Q: The target is a DUF2442 domain-containing protein from the PVC group.

Target sequence: MNYDVVTVEHVDGLRLKLSFADGASGEVDFKPFIDKGGVFSVLLDVEQFKLYSIDPDWNTITWNDGELDIAPETLYFEATGAWPNKEQILNVAETPPEYGSSSSK

Starting nanobody, numbered sequentially like the target: QVQLVESGGGLVQAGGSLRLSCAASGISISFYSMGWYRQAPGKERELVAGISPLNINTYYADSVKGRFTISRDNAKNTVYLQMNSLKPEDTAVYYCAALPLLRRDDDYWGQGTQVTVSS

Computed backbone of the complex, before any changes:
Amino acid sequence: MNYDVVTVEHVDGLRLKLSFADGASGEVDFKPFIDKGGVFSVLLDVEQFKLYSIDPDWNTITWNDGELDIAPETLYFEATGAWPNKEQILNVAETPPEYGSSSSK
Amino acid sequence: QVQLVESGGGLVQAGGSLRLSCAASGISISFYSMGWYRQAPGKERELVAGISPLNINTYYADSVKGRFTISRDNAKNTVYLQMNSLKPEDTAVYYCAALPLLRRDDDYWGQGTQVTVSS
Repeated sequence: MNYDVVTVEHVDGLRLKLSFADGASGEVDFKPFIDKGGVFSVLLDVEQFKLYSIDPDWNTITWNDGELDIAPETLYFEATGAWPNKEQILNVAETPPEYGSSSSK
Repeated sequence: QVQLVESGGGLVQAGGSLRLSCAASGISISFYSMGWYRQAPGKERELVAGISPLNINTYYADSVKGRFTISRDNAKNTVYLQMNSLKPEDTAVYYCAALPLLRRDDDYWGQGTQVTVSS
């Protein structure tokens, strides 16, 4: 997918520089996401934040041995300002959305 | 349960304006990229506008740039599409979509609201 994460580089603080399969790149400041709390609270510690990796199955940033994954589409949008091409996102839902439908795995 | 409910559609003359709303329940839109898609009869659904979870980035299809504005109000859990200078080719059902920040969360779609622009 064009939004597959290829490289990740720590910039400073809670910021990462990302490159994507389509050649685009950009930086994301994760502090606003981490400040929302909840599942992100573990990443308030910069040492934990720096322990990111690229998930080989989903081609996105992951922490905590895969327990905390960011949607690569959202990373792409935040890093580049371009909306990701998710032509097949509806197929993940197993039923095309018609009205009020939710996706399923 | 999660719901996205669009409203504000209707019939308008070319050159007119409409404001669409998408009220969310069951999720906080502050954790989602919010988008508006549209689908005209016999055509594929197309992205119209999007706004990132942090309101830092917005996206517009070339066909609507300068005429449409997406915004969100996280306190009201609602996303908006202001549509100005409407054209007959803007006629479509408009759908609100929520794309998650976290990979394991689901995408959500609204039921749609009809916009009809008469010449």

A: Every structure and every effect on binding described here comes from computation, not from experiment.

Q: What does Ser52Tyr + Arg103Trp do to the nanobody?

A: It is predicted to bind far worse, with no reliable placement on the target. In the parent sequence, Ser52 in CDR2 hydrogen-bonds to target Glu78, and Arg103 in CDR3 forms a salt bridge with target Asp69. Tyrosine may crowd the first site and tryptophan lacks the charge for the second, but their effects cannot be separated.

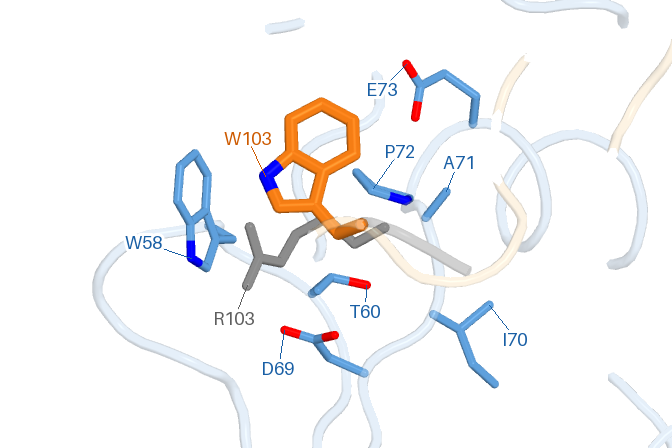
Arg103Trp beside target Trp58 and Asp69, with the old side chain gray, the new one orange and target residues blue. Each close-up shows one of several predicted models, with close polar atoms joined by dashes; the discussion ignores those that don't recur across predictions.

Q: What about Pro53Asn in CDR2?

A: This mutation is predicted to be harmless, though no improvement, so proline stays. Pro53 rests against target Phe33 and Thr74. Asparagine keeps the Phe33 contact and hydrogen-bonds to target Lys36 and, through its backbone, Glu78, while the nanobody's Ser52 loses its own bond to Glu78. Gains and losses seem to cancel.

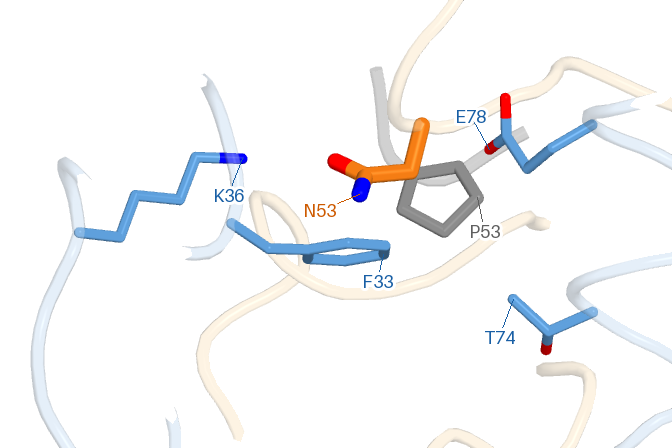
Pro53Asn with target Phe33, Lys36, Thr74 and Glu78.

Q: How does Ile51Asp + Arg103Tyr + Asp107Gly fare?

A: Computed binding goes down. Tyr103 adds contact with target Ala71 and Pro72 but cannot form the salt bridge to Asp69. Gly107 exchanges a salt bridge with target Lys86 for a backbone bond to Asn91. Position 51 only grazes the target either way, and the nanobody shifts. The lost charge pairs are a plausible cause.

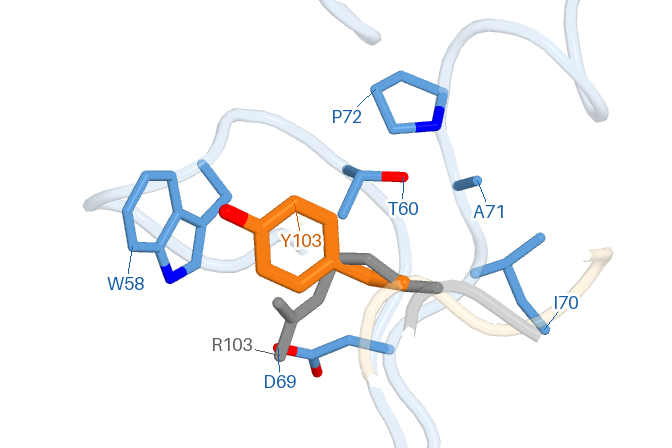
Arg103Tyr with target Trp58, Asp69, Ala71 and Pro72.

Q: And Tyr59Lys + Asp106Asn?

A: It ranks about level with the parent sequence and is not adopted. Lys59 in CDR2 lies against target Phe77 and Trp83 as tyrosine does, so its long carbon chain can apparently stand in for the ring. Position 106 in CDR3 has no lasting contact in either form.

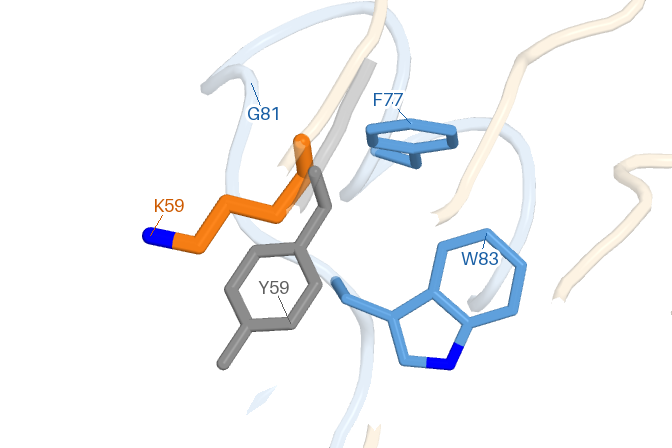
Tyr59Lys with target Phe77, Gly81 and Trp83.

Q: What comes of Ser33Asp + Leu102Phe + Arg103Tyr?

A: It underperforms badly in silico, and its binding position is uncertain. Ser33 in CDR1 normally sits against target Phe77 and Trp83, an aromatic surface likely to be unwelcoming to aspartate's charge. Leu102, which meets target Phe40, becomes bulkier, and Arg103's charge is removed. Any of these could contribute.

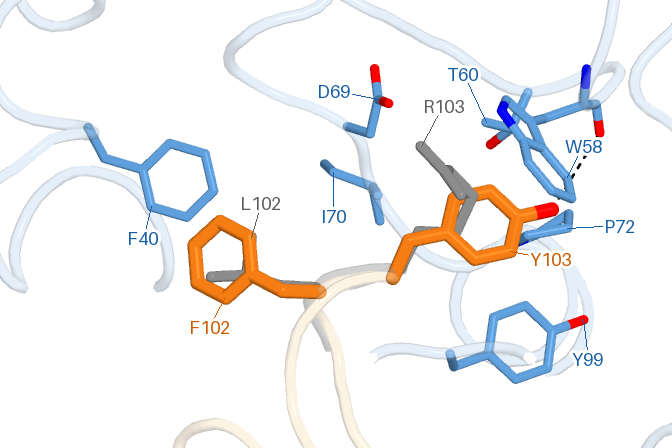
Arg103Tyr and Leu102Phe near target Phe40, Trp58 and Asp69.

Q: What happens with Arg103Lys + Arg104His in CDR3?

A: The pair is predicted to be harmful. Lys103 keeps the backbone bond to target Asp69 and the contact with Trp58, yet makes no salt bridge despite its charge. His104 touches Trp58 but gives up arginine's hydrogen bond to the backbone of target Gly66. Arginine's reach and broad hydrogen-bonding tip may matter at either position.

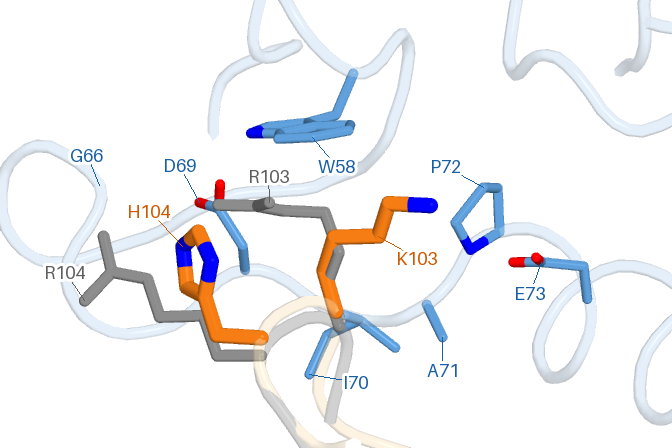
Arg103Lys and Arg104His with target Trp58, Gly66 and Asp69.

Q: Where does Ile56Gly + Asp105Gly land?

A: It ranks worse, and the contacts do little to explain why. Ile56 in CDR2 only brushes target Glu78, while Asp105 in CDR3 and both glycines make no consistent contact. Glycine may leave the loops too flexible.

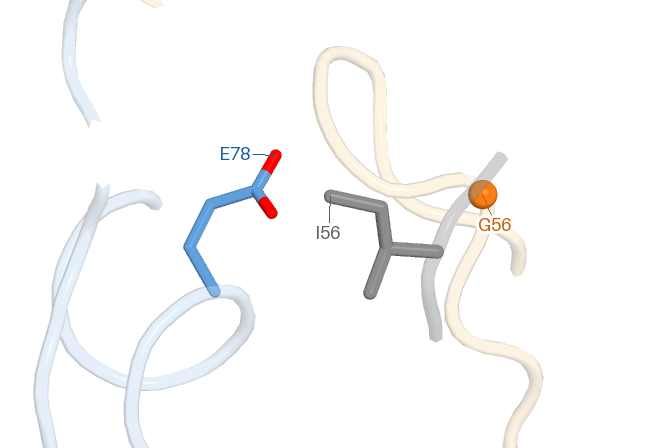
Ile56Gly near target Glu78.

Q: What is the result of Asn57Ser + Pro100Thr + Arg103Phe?

A: Computed binding goes down sharply, and no dependable complex emerges. In the parent sequence, Asn57 in CDR2 hydrogen-bonds to the backbone of target Phe77 and Glu78, and the backbone of Pro100 in CDR3 bonds to target Thr74. This step shortens one side chain, removes a rigid proline and takes away Arg103's charge, so no single cause stands out.

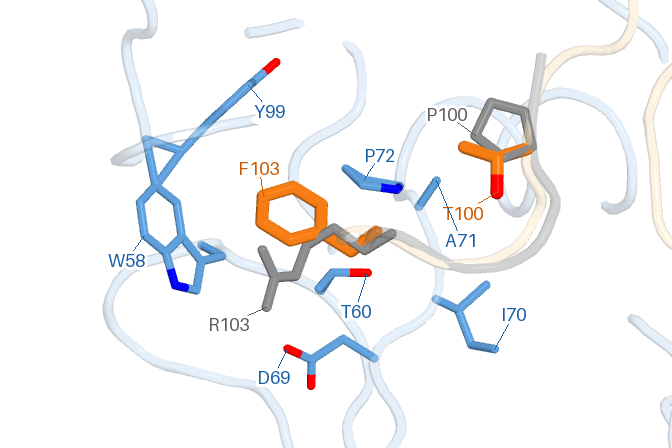
Arg103Phe and Pro100Thr near target Trp58, Asp69 and Ala71.

Q: How about Ser33Thr + Asn55Gln?

A: This design is predicted to bind better and becomes the parent sequence. Thr33 meets target Phe77 and Trp83 as serine does, and its extra methyl group may fit those rings more snugly. Position 55 in CDR2 has no stable contact before or after. The nanobody's Ser30 and Phe31 gain contact with target Lys36 and Phe33 respectively, while framework Tyr37 loses its hydrogen bond to target Trp83. Threonine is the likelier contributor, but it is not tested alone.

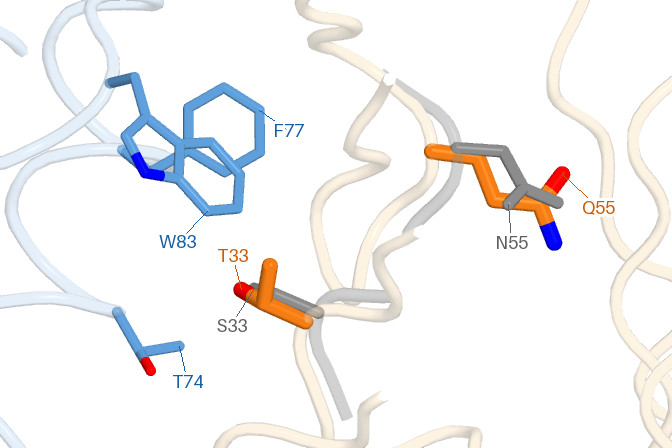
Ser33Thr and Asn55Gln, with target Thr74, Phe77 and Trp83.

Q: What does Phe31Leu in CDR1 do?

A: It is predicted to bind worse. Phe31 touches target Phe33, Lys36 and Phe40, whereas leucine no longer reaches Phe40. The nanobody shifts, and new contacts, such as its Tyr59 with target Lys86, do not appear to compensate. The larger aromatic ring probably spans this patch better.

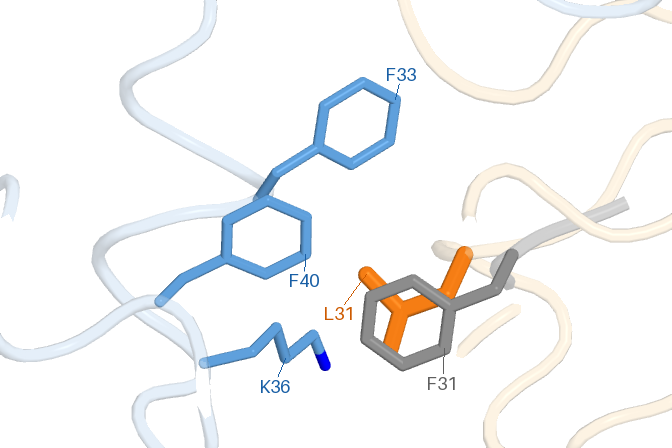
Phe31Leu with target Phe33, Lys36 and Phe40.

Q: And Asn57Ile?

A: It outperforms the parent sequence in silico and is carried forward. Isoleucine gives up asparagine's hydrogen bonds to the backbone of target Phe77 and Glu78, and its contact with Gly81, but still lies against Phe77. Meanwhile the nanobody's Gln55 engages target Val28, Asp29 and Glu78. A nonpolar side chain may suit Phe77 and let the loop settle more favorably.

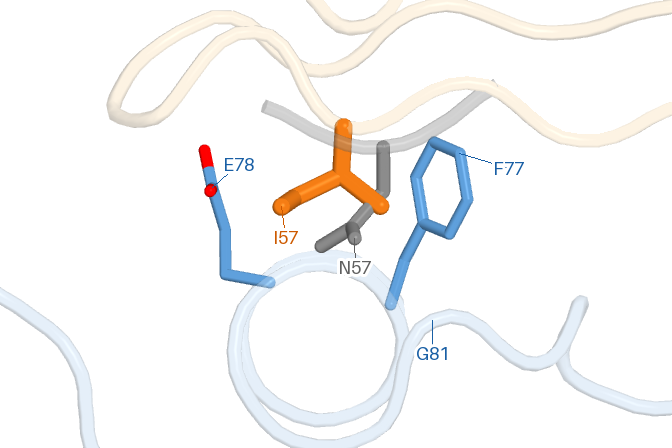
Asn57Ile with target Phe77, Glu78 and Gly81.

Q: What follows from Ser30Glu + Ser52Arg?

A: It ranks far worse, with no trustworthy bound arrangement. Opposite charges look attractive on paper, since Ser30 skims target Lys36 and Ser52 hydrogen-bonds to target Glu78. But Ser52 is tucked against target Phe77 and Glu78, where arginine may not fit. That would agree with the tyrosine result, although neither step isolates position 52.

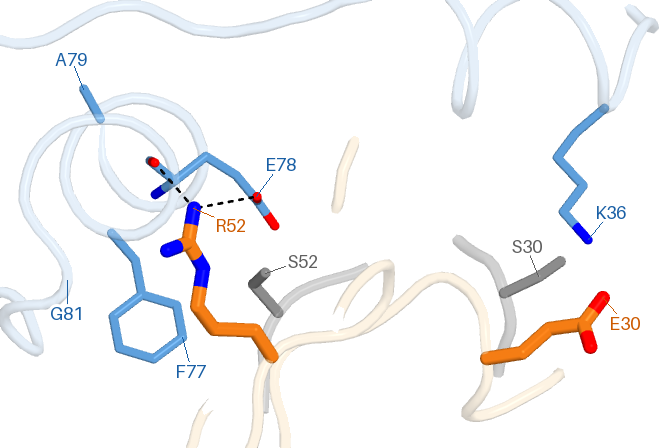
Ser52Arg and Ser30Glu with target Lys36, Phe77 and Glu78.

Q: How does Leu102Ile + Arg103Ile compare?

A: Computed binding goes down. Ile102 loses leucine's contact with target Phe40 and only grazes Asp69, Ile70 and Ala71, perhaps because it branches closer to the backbone. Ile103 retains the Trp58 contact and the backbone bond to Asp69, but not the salt bridge. Both losses could matter.

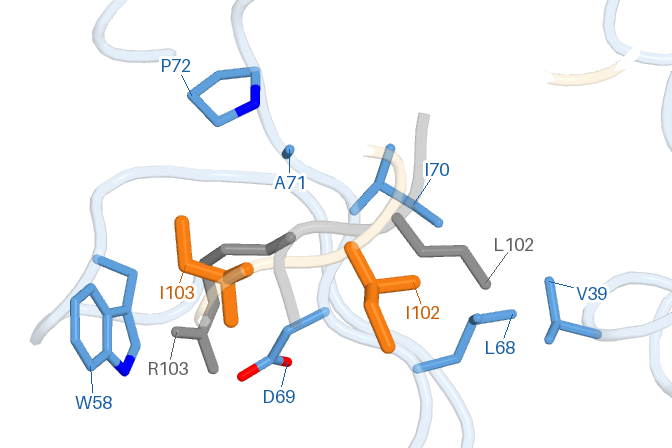
Arg103Ile and Leu102Ile near target Trp58, Asp69, Ile70 and Ala71.

Q: What about Pro100Leu?

A: It is predicted to be very harmful. Leucine keeps the backbone bond to target Thr74 and even adds contact with Ala71. Elsewhere, however, the nanobody's Leu102 loses target Phe40, and its Gln55 loses target Val28 and Asp29. Proline's ring probably holds CDR3 in a shape that supports the wider interface.

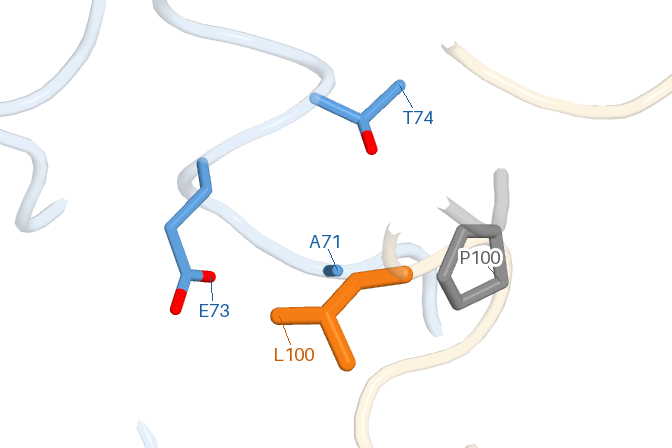
Pro100Leu with target Ala71, Glu73 and Thr74.

Q: What does Ser30Ala + Leu54Met + Gln55Asn give?

A: It ranks better and becomes the parent sequence. Met54 in CDR2 keeps leucine's contacts with target Phe33 and Glu78 and also reaches Phe30, as suits a long, flexible nonpolar side chain. Ala30 bonds through its backbone to target Lys36. Position 55 returns to asparagine, losing target Val28 but still hydrogen-bonding to Asp29 and Glu78, and the nanobody's Tyr37 regains its bond to target Trp83. The credit belongs to the combination.

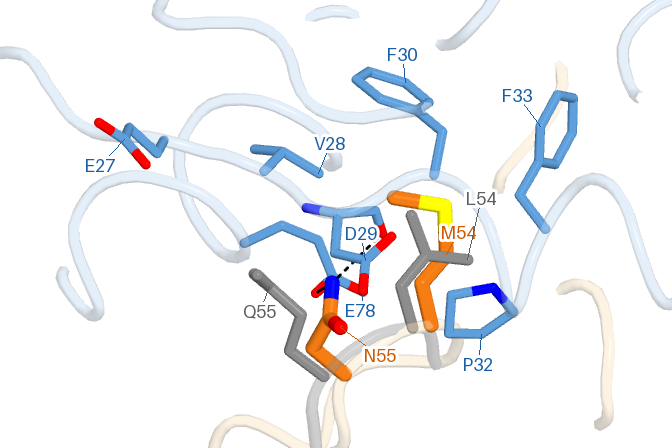
Leu54Met and Gln55Asn with target Val28, Asp29, Phe30, Phe33 and Glu78.

Q: And Ile51Ala + Asn55Ser + Arg103Tyr?

A: It is predicted to bind much worse, and the complex cannot be modelled with confidence. Ile51 hardly meets the target but may support CDR2 from within. Serine may be too short for Asn55's bonds to target Asp29 and Glu78, and tyrosine cannot replace Arg103's charge pairing with target Asp69. Their shares remain unresolved.

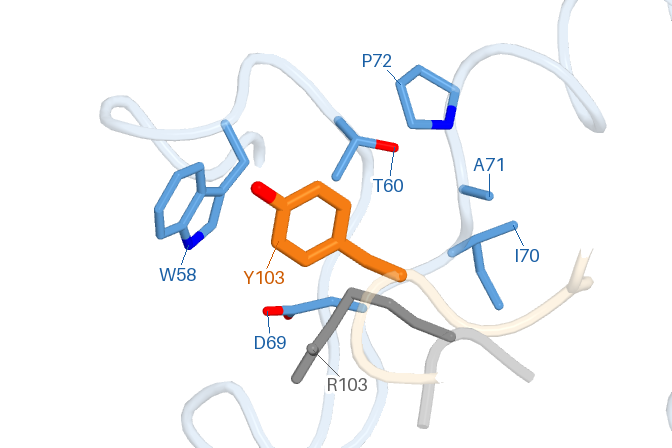
Arg103Tyr near target Trp58, Thr60 and Asp69.

Q: What does Ile57Lys do?

A: It underperforms in silico, so isoleucine stays. Lysine still touches target Phe77 and Glu78, adding contact with Gly81 and a hydrogen bond to the Glu78 backbone. However, the nanobody's Asn55 loses a hydrogen bond to Glu78, and its Tyr37 loses the one to target Trp83. As with asparagine, polar bonding from position 57 seems to come at a cost elsewhere.

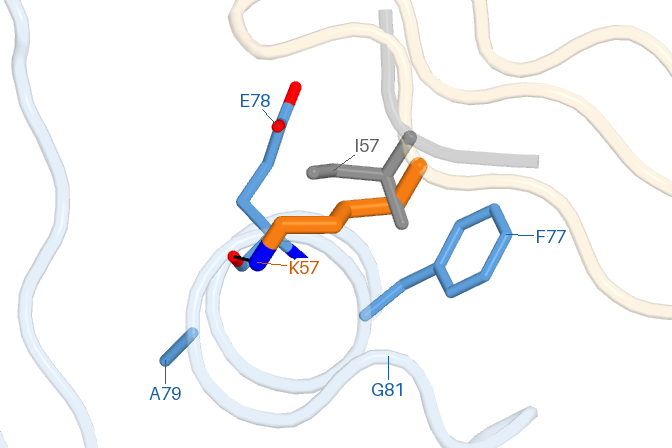
Ile57Lys with target Phe77, Glu78 and Gly81.

Q: Which design comes out best overall?

A: The one carrying Ser30Ala + Ser33Thr + Leu54Met + Asn57Ile. It is predicted to bind far better than the starting nanobody, and its interface is modelled with confidence.

Final sequence: QVQLVESGGGLVQAGGSLRLSCAASGISIAFYTMGWYRQAPGKERELVAGISPMNIITYYADSVKGRFTISRDNAKNTVYLQMNSLKPEDTAVYYCAALPLLRRDDDYWGQGTQVTVSS

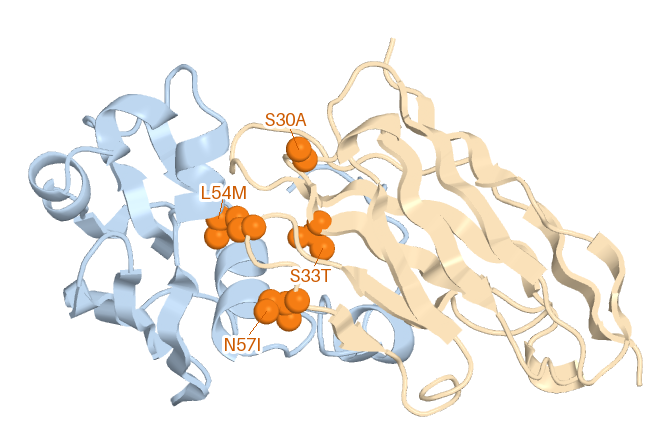
The final complex, with the target pale blue, the nanobody pale orange and the side chains that differ from the start as orange spheres.

Q: What does this target want from a binder?

A: The predictions favor covering its aromatic patches with well-fitting, largely nonpolar side chains. The nanobody's Thr33, Ile57 and Tyr59 meet target Phe77, while Thr33, Tyr37, Leu47, Tyr59 and Leu99 surround target Trp83. Its Phe31, Met54, Leu101 and Leu102 cover the patch formed by target Phe30, Phe33 and Phe40. Single mutations support phenylalanine over leucine at nanobody position 31, isoleucine over asparagine or lysine at 57, and proline over leucine at 100. Positions 53 and 59 appear more tolerant.

Polar anchors complete the modelled interface. A small Ser52 and the amide of Asn55 hydrogen-bond to target Glu78, Arg103 pairs with target Asp69, and Arg104 reaches the backbone of target Gly66. Every design that replaces Arg103 ranks worse, though each carries other mutations too.

The predictions therefore argue against giving up that arginine or Pro100 and, more tentatively, against bulk at nanobody position 52, a negative charge at 33 and glycines at 56 and 105. They favor judging each new contact by what it costs the rest of the interface.